The target was acylphosphatase from Lactobacillales, a small enzyme that splits acyl phosphates, and the binder was a nanobody, a single antibody domain that makes contact mainly through three loops, CDR1 to CDR3. Structures and outcomes alike were computed by a predictive model; nothing here was measured in a laboratory.

Target sequence: MRAVTLKATGRVQGVGFRWATKVAADKCGVNGIVRNLMDGSVFIEAEGEDQRVQVFIDVVRQSPTDFGKVKHLEVHEVEPQNYHDFRITN

Starting nanobody: QVQLQESGGGLVQPGGSLRLSCAASGFTLRIYQAGWFRQAPGKEREFVAASIDVVDRTNYADSVKGRFTISTDNAKNTVYLQMNSLNSGDTAVYYCAASGRVDFRDPRESAYEYWGQGTQVTVSS

Backbone model:
Amino acid sequence: MRAVTLKATGRVQGVGFRWATKVAADKCGVNGIVRNLMDGSVFIEAEGEDQRVQVFIDVVRQSPTDFGKVKHLEVHEVEPQNYHDFRITN
Amino acid sequence: QVQLQESGGGLVQPGGSLRLSCAASGFTLRIYQAGWFRQAPGKEREFVAASIDVVDRTNYADSVKGRFTISTDNAKNTVYLQMNSLNSGDTAVYYCAASGRVDFRDPRESAYEYWGQGTQVTVSS
């Protein structure tokens, strides 16, 4: 079990990024949330099996949609929150 | 124990078709980046195709675009290479490869940590 928070900076709002992130999370089999922040970044919480979380991070770093571009990705290890699905919030 | 097993190679005439299969065990292929490489006699192993199922992306070498199609069957934990319109330049040993890291644009064989034994494809009259 691995849990992370991600903060994606770049062209990540208004381009379908959150939806593409949810689709990628569901296919990877990770749970958590994705939301826009007021500073124009996207915040993500993701938890699951270590390999699945790593693949999810790799996908987000390279943007899950062709319309987005991640210039910088902060990754922090955290304690699991025990999510049962992956949701877009806000 | 991660294993990749290719099958479906053989002898085919120019213009013919073959489908290669690569059965994976010991991991869930869907969440790995899957690839096909080939090596002709006396040449370096070269990239053919890659699939990243979790984002529905595929990449192809220019020499095979429009003729080859990579696909997956997640229920069988298997990746395929459908090869159409074969010519003598396609004669090679074809290798299945997989990586636990995803990089959409890296065609290098060094990006892949797991390899099958290879299957021979021979295109001749």
């Amino acid at each position: 079990m691995r849990a992370v928070t991600l903060k994606a900076t770049g062209r990540v709002q208004g381009v379908g990024f959150r939806w593409a992130t949810k689709v990628a999370a569901d296919k990877c089999g990770v749970n958590g949330i994705v939301r826009n922040l007021m500073d124009g970044s996207v915040f993500i919480e993701a938890e699951g099996e270590d390999q699945r979380v790593q693949v999810f991070i790799d996908v987000v770093r390279q943007s899950p949609t062709d319309f987005g571009k991640v210039k910088h990705l902060e990754v922090h290890e955290v304690e699991p929150q025990n999510y049962h699905d992956f949701r877009i919030t806000n | 124990q991660v294993q990749l097993q290719e099958s479906g190679g053989g002898l085919v005439q120019p213009g013919g078709s073959l489908r290669l299969s690569c059965a994976a065990s010991g991991f869930t292929l869907r969440i790995y980046q899957a690839g096909w490489f080939r090596q002709a006699p006396g040449k370096e192993r070269e990239f053919v195709a890659a699939s990243i199922d979790v984002v529905d992306r595929t990449n192809y070498a220019d020499s095979v675009k429009g003729r080859f199609t990579i696909s997956t069957d997640n229920a069988k934990n298997t990746v395929y290479l459908q090869m159409n319109s074969l010519n003598s330049g396609d004669t090679a040993v074809y290798y299945c490869a997989a990586s636990g890291r995803v990089d959409f644009r890296d065609p290098r064989e060094s990006a892949y940590e797991y390899w099958g034994q290879g299957t021979q494809v021979t295109v001749s009259s």

Residues are numbered sequentially along each chain, not by an antibody numbering scheme.

In the starting model, the nanobody sat on two helical stretches of the target, one around K27 and C28, the other running from Q51 to Q62. From CDR1, I31 lay against target R52 and Y32 against target Q51. From CDR2, V54 covered target K27 and C28, V55 met target V59, and two charged residues formed salt bridges: D56 with target K27, and R57 with target D66. CDR3 supplied the rest. The backbone of G100 hydrogen-bonded to target Q51, R101 paired with target D58 and lay along Q54, the backbone of V102 bonded to target D58 and Q62, and F104 rested on target V59 and Q62. This design was the first current lead.

Candidate 1: F104Y

The mutation F104Y, in CDR3, was expected to help, and it became the current lead. F104 had rested on target V59 and Q62, with a backbone hydrogen bond to Q62. Y104 kept its packing on Q62 but lost the other two contacts. Elsewhere, the R57 side chain gained a hydrogen bond to the backbone of target P64, and V102 now packed on target V55 and D58. Tyrosine keeps the aromatic ring and adds a polar hydroxyl, which may suit the neighborhood of a polar glutamine.

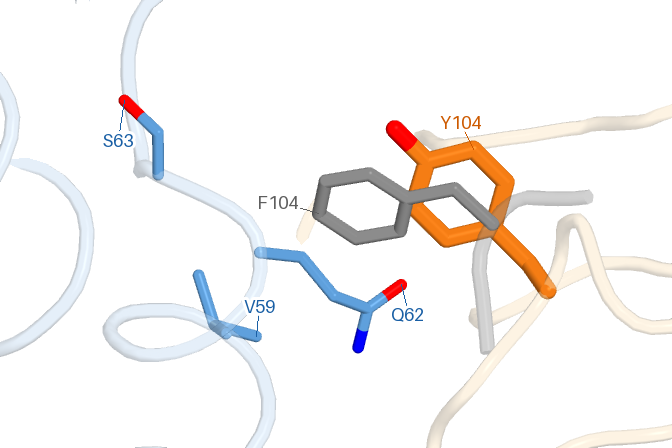
F104Y, with the old side chain in gray, the new one in orange and target residues V59, Q62 and S63 in blue. The close-ups each come from a single predicted structure, whose polar contacts are dashed; the description keeps to bonds found in a majority of the models.

Candidate 2: V54E

The mutation V54E, in CDR2, was expected to hurt badly, so the lead stayed as it was. V54 had packed on target K27 and C28. With E54, the model could no longer place the nanobody on the target with any confidence, so no new contacts can be read. A likely reason is that a charged side chain replaced a nonpolar one at a packed spot; the nearby lysine did not appear to make up for it.

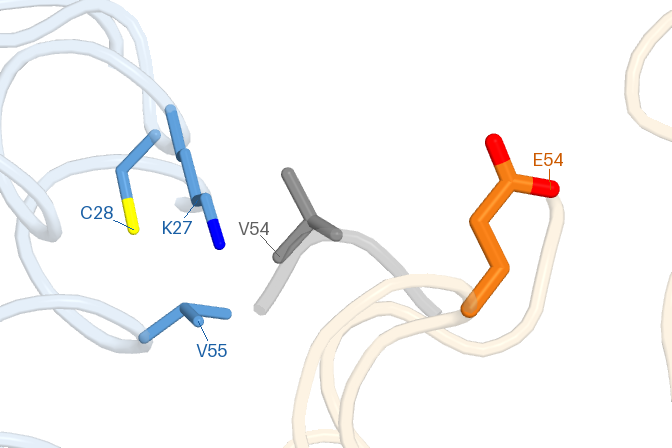
V54E laid onto the earlier design's pose, with target residues K27, C28 and V55.

Candidate 3: V54D

The mutation V54D put the shorter acid at the same CDR2 position, and it too was expected to be strongly harmful. The lead was kept. Again the valine's packing on target K27 and C28 was replaced by a model without a trustworthy placement. Since aspartate and glutamate differ in length but share a negative charge, the charge itself seems the likelier problem.

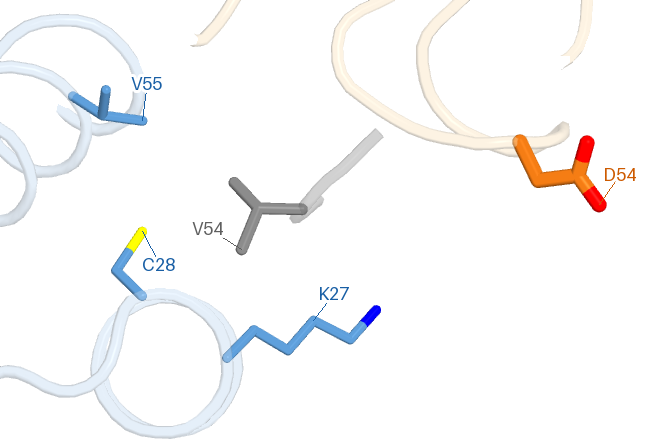
V54D laid onto the earlier design's pose, with target residues K27, C28 and V55.

Candidate 4: V102L

The mutation V102L, in CDR3, was expected to hurt a great deal, and the lead did not change. V102 packed on target V55 and D58, and its backbone hydrogen-bonded to target D58 and Q62. L102 showed every one of those contacts too. The contact list therefore does not explain the drop. Leucine is larger than valine, so a tight fit is one possibility, but only a possibility.

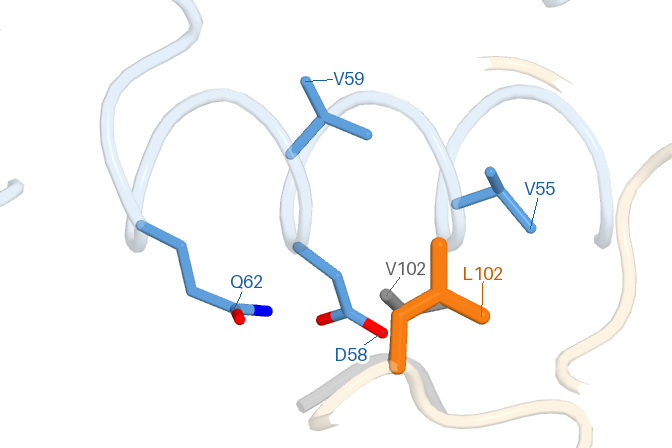
V102L, with target residues V55, D58, V59 and Q62.

Candidate 5: Y32R

The mutation Y32R, in CDR1, was expected to hurt severely, leaving the lead in place. Y32 had packed on target Q51. With R32, the model gave no dependable placement of the nanobody. Arginine is long enough to reach the target but has no aromatic ring, and the loss of that flat surface may have mattered.

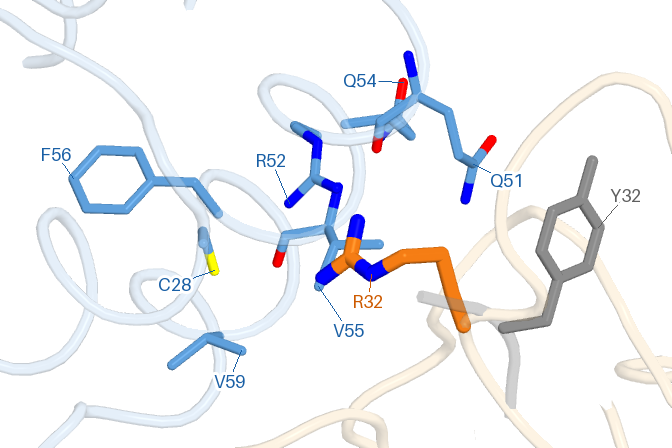
Y32R laid onto the earlier design's pose, with target residues C28, Q51, R52, Q54, V55, F56 and V59.

Candidate 6: R30I

The mutation R30I, in CDR1, was expected to make little difference, and the existing lead was retained. R30 had no steady contact with the target. I30 gained a backbone hydrogen bond to target Q51, and the backbone of Y104 gained one to target Q62, while R57 lost its bond to the backbone of target P64. These gains and losses may roughly have balanced. The arginine's charge, at least, did not appear essential here.

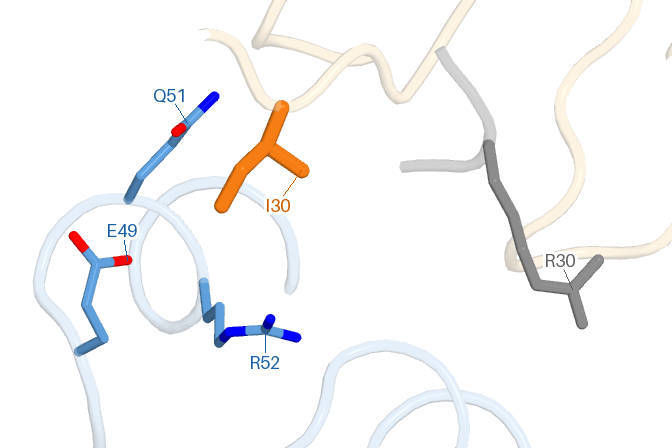
R30I, with the old binder laid onto the new pose and target residues E49, Q51 and R52.

Candidate 7: Y104N

The mutation Y104N returned to the CDR3 position changed in the first candidate, and it was expected to hurt. The lead held. Y104 had packed on target Q62; N104 touched the same residue only through a backbone hydrogen bond. Some CDR1 contacts were gained, with L29 on target Q51 and Y32 on target V55, but I31 lost its packing on target R52 and R57 its bond to P64. Asparagine is polar but small and not aromatic, so the missing ring is a plausible cause.

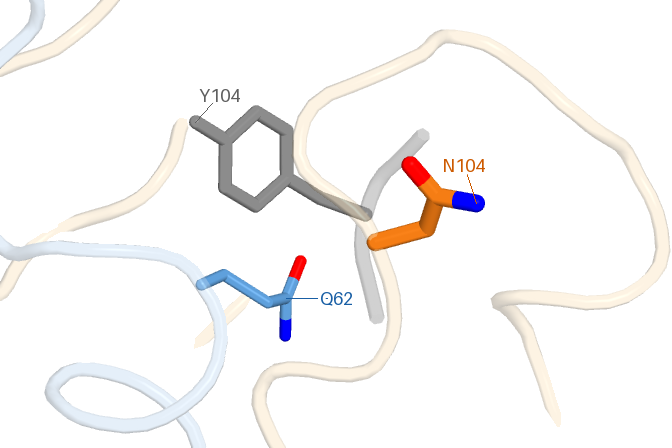
Y104N, with target residue Q62.

Candidate 8: I31P

The mutation I31P, in CDR1, was expected to be harmful, and the lead carried on unchanged. I31 had packed on target Q51 and R52 and made a backbone hydrogen bond to Q51. P31 packed on target C28 instead. V54 lost its contact with C28, and R57 its bond to P64, although R101 and V102 picked up packing on target D58 and V59. Proline stiffens the backbone, which may have disturbed how this loop lay on the target.

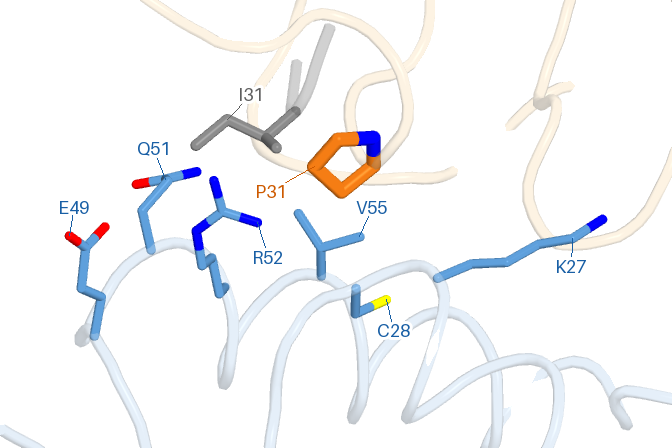
I31P, with target residues K27, C28, E49, Q51, R52 and V55.

Candidate 9: R101N

The mutation R101N, in CDR3, was expected to weaken the design, so the lead was not replaced. R101 had packed on target Q54 and formed a salt bridge with target D58, despite sitting near the like-charged target R61. N101 made only slight contact with Q54 and D58. Asparagine is shorter and uncharged, so it could not keep the salt bridge, and that loss probably outweighed relief from R61.

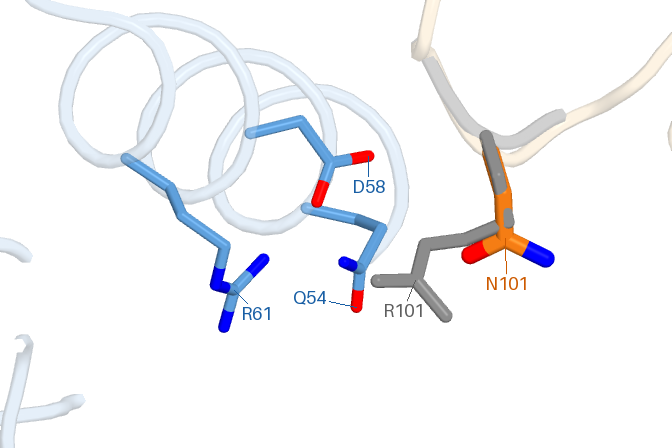
R101N, with target residues Q54, D58 and R61.

Candidate 10: L29G

The mutation L29G, in CDR1, was expected to help, and it became the current lead. L29 had made no steady contact, and G29 only grazed target Q51. The whole pose shifted, however. The R30 backbone now bonded to target Q51, Y32 packed on target V55 and R101 on D58, while I31 lost its packing on R52 and R57 its bond to P64. Removing a bulky nonpolar side chain may have let the loop settle differently, but with gains and losses mixed, the contacts do not settle the question.

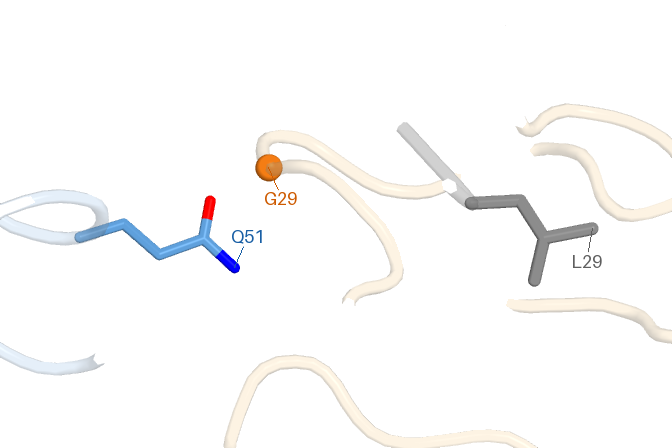
L29G, with the old binder laid onto the new pose and target residue Q51.

Candidate 11: R101A

The mutation R101A, in CDR3, was expected to hurt badly, and the lead stood. R101 had packed on target Q54 and D58 and formed a salt bridge with D58. A101 did no more than graze target V55 and D58, and the backbone of neighboring V102 lost its hydrogen bond to D58. Alanine offers neither charge nor reach, which fits the larger predicted loss.

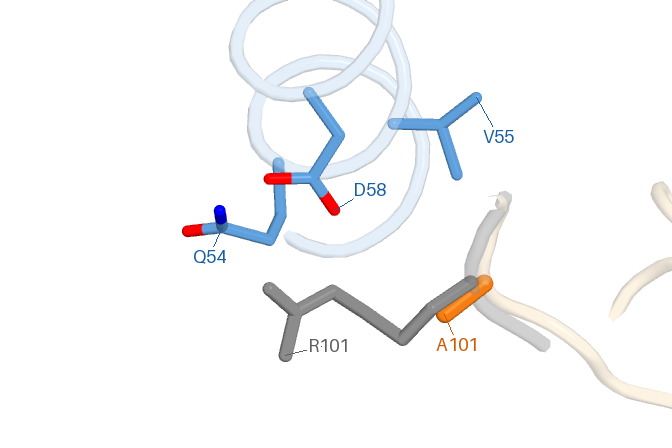
R101A, with target residues Q54, V55 and D58.

Candidate 12: Y32G

The mutation Y32G, in CDR1, was expected to hurt, and the lead remained. Y32 had packed on target Q51 and V55, whereas G32 had only a faint contact with V55. V102 moved its packing from target V55 and D58 to V59, the Y104 side chain lost a hydrogen bond to the backbone of V59, and R30 came close to the like-charged target R52. Glycine has no side chain to fill the space a tyrosine had covered, which is the simplest explanation.

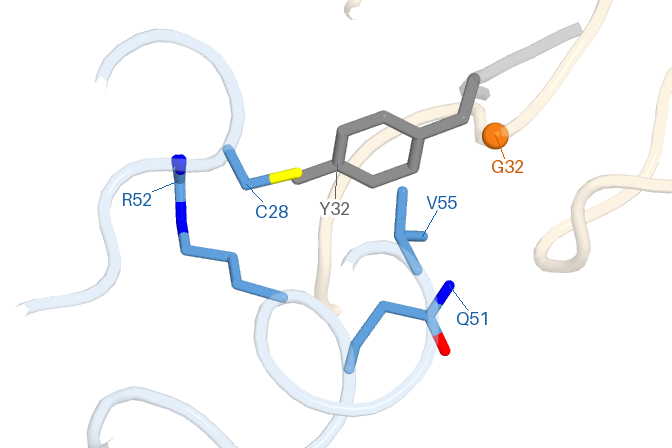
Y32G, with target residues C28, Q51, R52 and V55.

Candidate 13: V102T

The mutation V102T, in CDR3, was expected to cause a large loss, and the lead was kept. The backbone hydrogen bonds to target D58 and Q62 survived, but T102 no longer packed on target V55 and D58. Y104 also lost its bond to the backbone of V59. Threonine is close to valine in size but more polar, so the lost nonpolar contact probably counted.

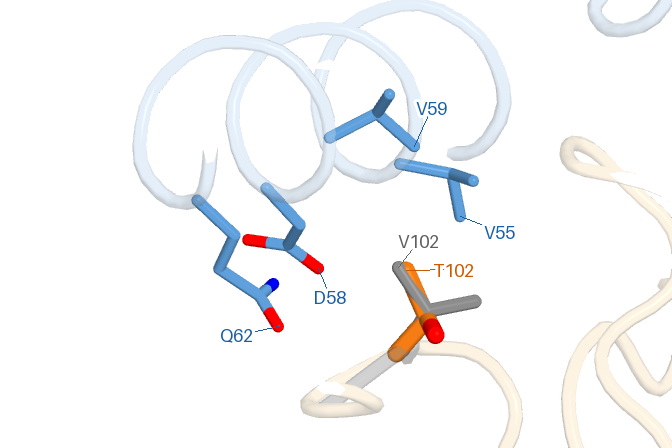
V102T, with target residues V55, D58, V59 and Q62.

Candidate 14: V102I

The mutation V102I, at the same CDR3 position, was expected to hurt severely, with no change of lead. V102 had packed on target V55 and D58 and held its two backbone bonds. For I102, the model offered no reliable placement. Isoleucine is nonpolar like valine but larger, so size may be what this spot did not tolerate.

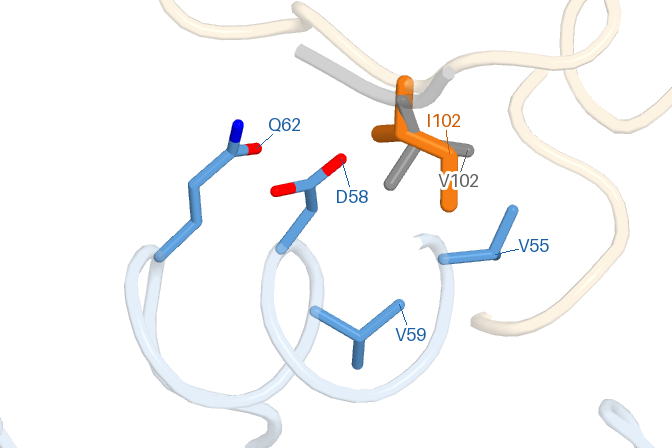
V102I, with target residues V55, D58, V59 and Q62.

Candidate 15: G29S

The mutation G29S, in CDR1, was expected to leave binding about level, so the lead was not replaced. S29 grazed target Q51 much as G29 had. R30 came near the like-charged target R52, and Y104 lost its bond to the backbone of V59. Serine is also small, which may be why so little changed.

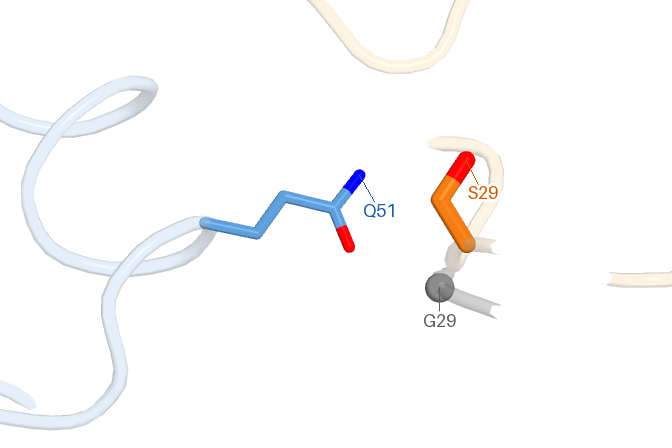
G29S, with target residue Q51.

Candidate 16: R57Y

The mutation R57Y, in CDR2, was expected to do serious harm, and the lead survived. R57 had formed a salt bridge with target D66. Y57 packed on target K27 instead, and the nanobody took up a different pose. Tyrosine carries no positive charge to pair with D66, though the changed pose makes it hard to blame that loss alone.

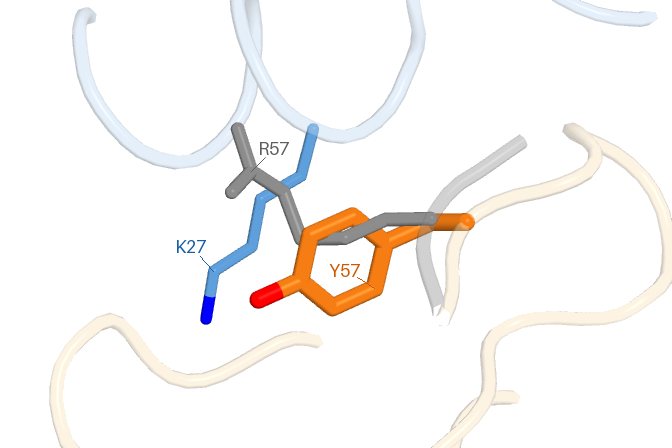
R57Y, with the old binder laid onto the new pose and target residue K27.

Candidate 17: D56G

The mutation D56G, in CDR2, was expected to hurt greatly, and the lead was left alone. D56 had formed a salt bridge with target K27, which G56 hardly contacted. V102 also lost its packing on target V55 and D58, and Y104 its bond to the backbone of V59. Glycine cannot supply the negative charge that matched the lysine, a likely source of the loss.

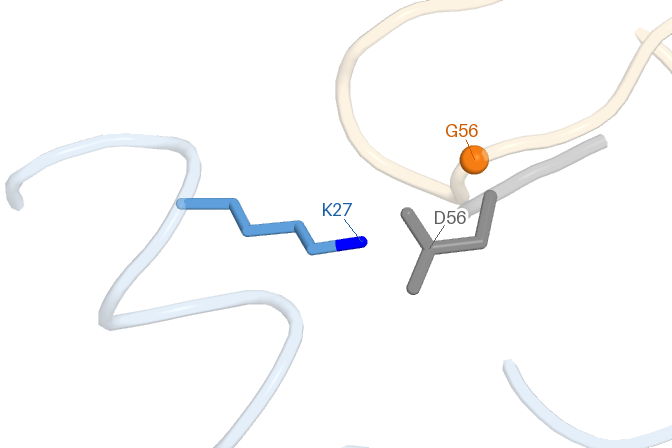
D56G, with target residue K27.

Candidate 18: P107R

The mutation P107R, in CDR3, was expected to help, and it became the current lead. Neither P107 nor R107 made a steady contact with the target. The model even lost the salt bridge between R57 and target D66, along with R101's packing on D58 and V102's on V55. Nothing in the contacts explains the gain, so it is best noted without a cause.

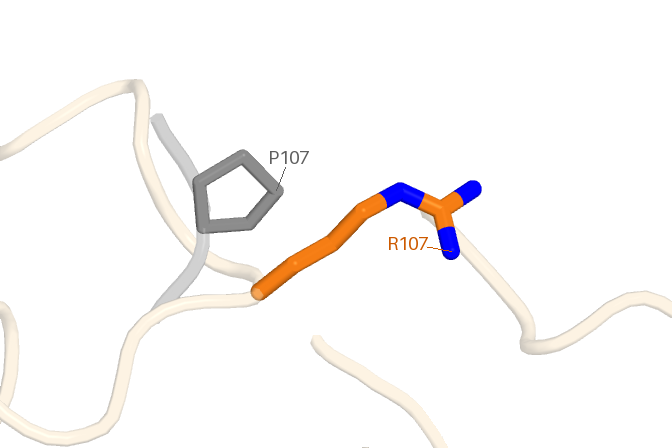
P107R, with no target residue close enough to be drawn.

The overall best design was therefore the start plus L29G+F104Y+P107R, and it was expected to bind far better than the starting nanobody.

Final sequence: QVQLQESGGGLVQPGGSLRLSCAASGFTGRIYQAGWFRQAPGKEREFVAASIDVVDRTNYADSVKGRFTISTDNAKNTVYLQMNSLNSGDTAVYYCAASGRVDYRDRRESAYEYWGQGTQVTVSS

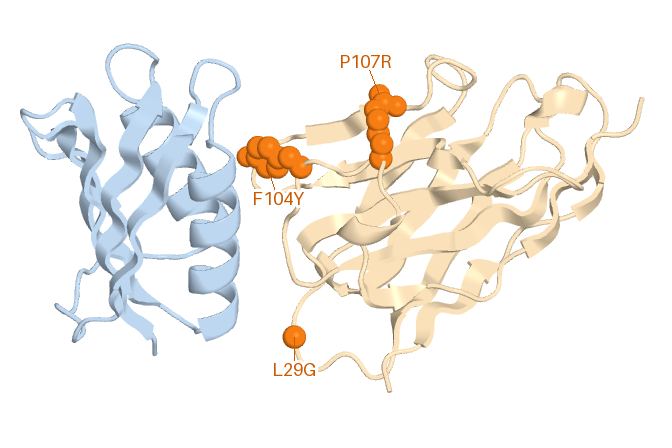
The whole final complex, with the target in pale blue, the binder in pale orange and the side chains that differ from the start as orange spheres.

What this target wants from a binder

The predictions favor a nanobody that matches each part of this helical surface with a particular kind of side chain. Near target K27 and C28, they favor a nonpolar residue at 54, where both acids fared very badly, and a negative charge at 56 to pair with K27. Near target D58, they favor arginine at 101: asparagine was expected to hurt, and alanine more so.

Position 102 looked the least forgiving. Valine was preferred over leucine, isoleucine and threonine, which suggests a nonpolar side chain of limited size, although leucine's unchanged contacts leave the reason uncertain. Aromatic residues are favored at 32, beside target Q51 and V55, and at 104, beside Q62, where tyrosine was preferred to phenylalanine and asparagine was worse than tyrosine.

In CDR1, a small residue at 29 is favored, with glycine and serine about equal. Proline at 31 is best avoided, while position 30 tolerated the change from arginine to isoleucine. Arginine at 57 should be kept over tyrosine, but its salt bridge with D66 may not be the reason, since the best design lost that bridge and still came out ahead. Arginine at 107 is favored for reasons the contacts do not reveal, a reminder that a contact list tells only part of the story.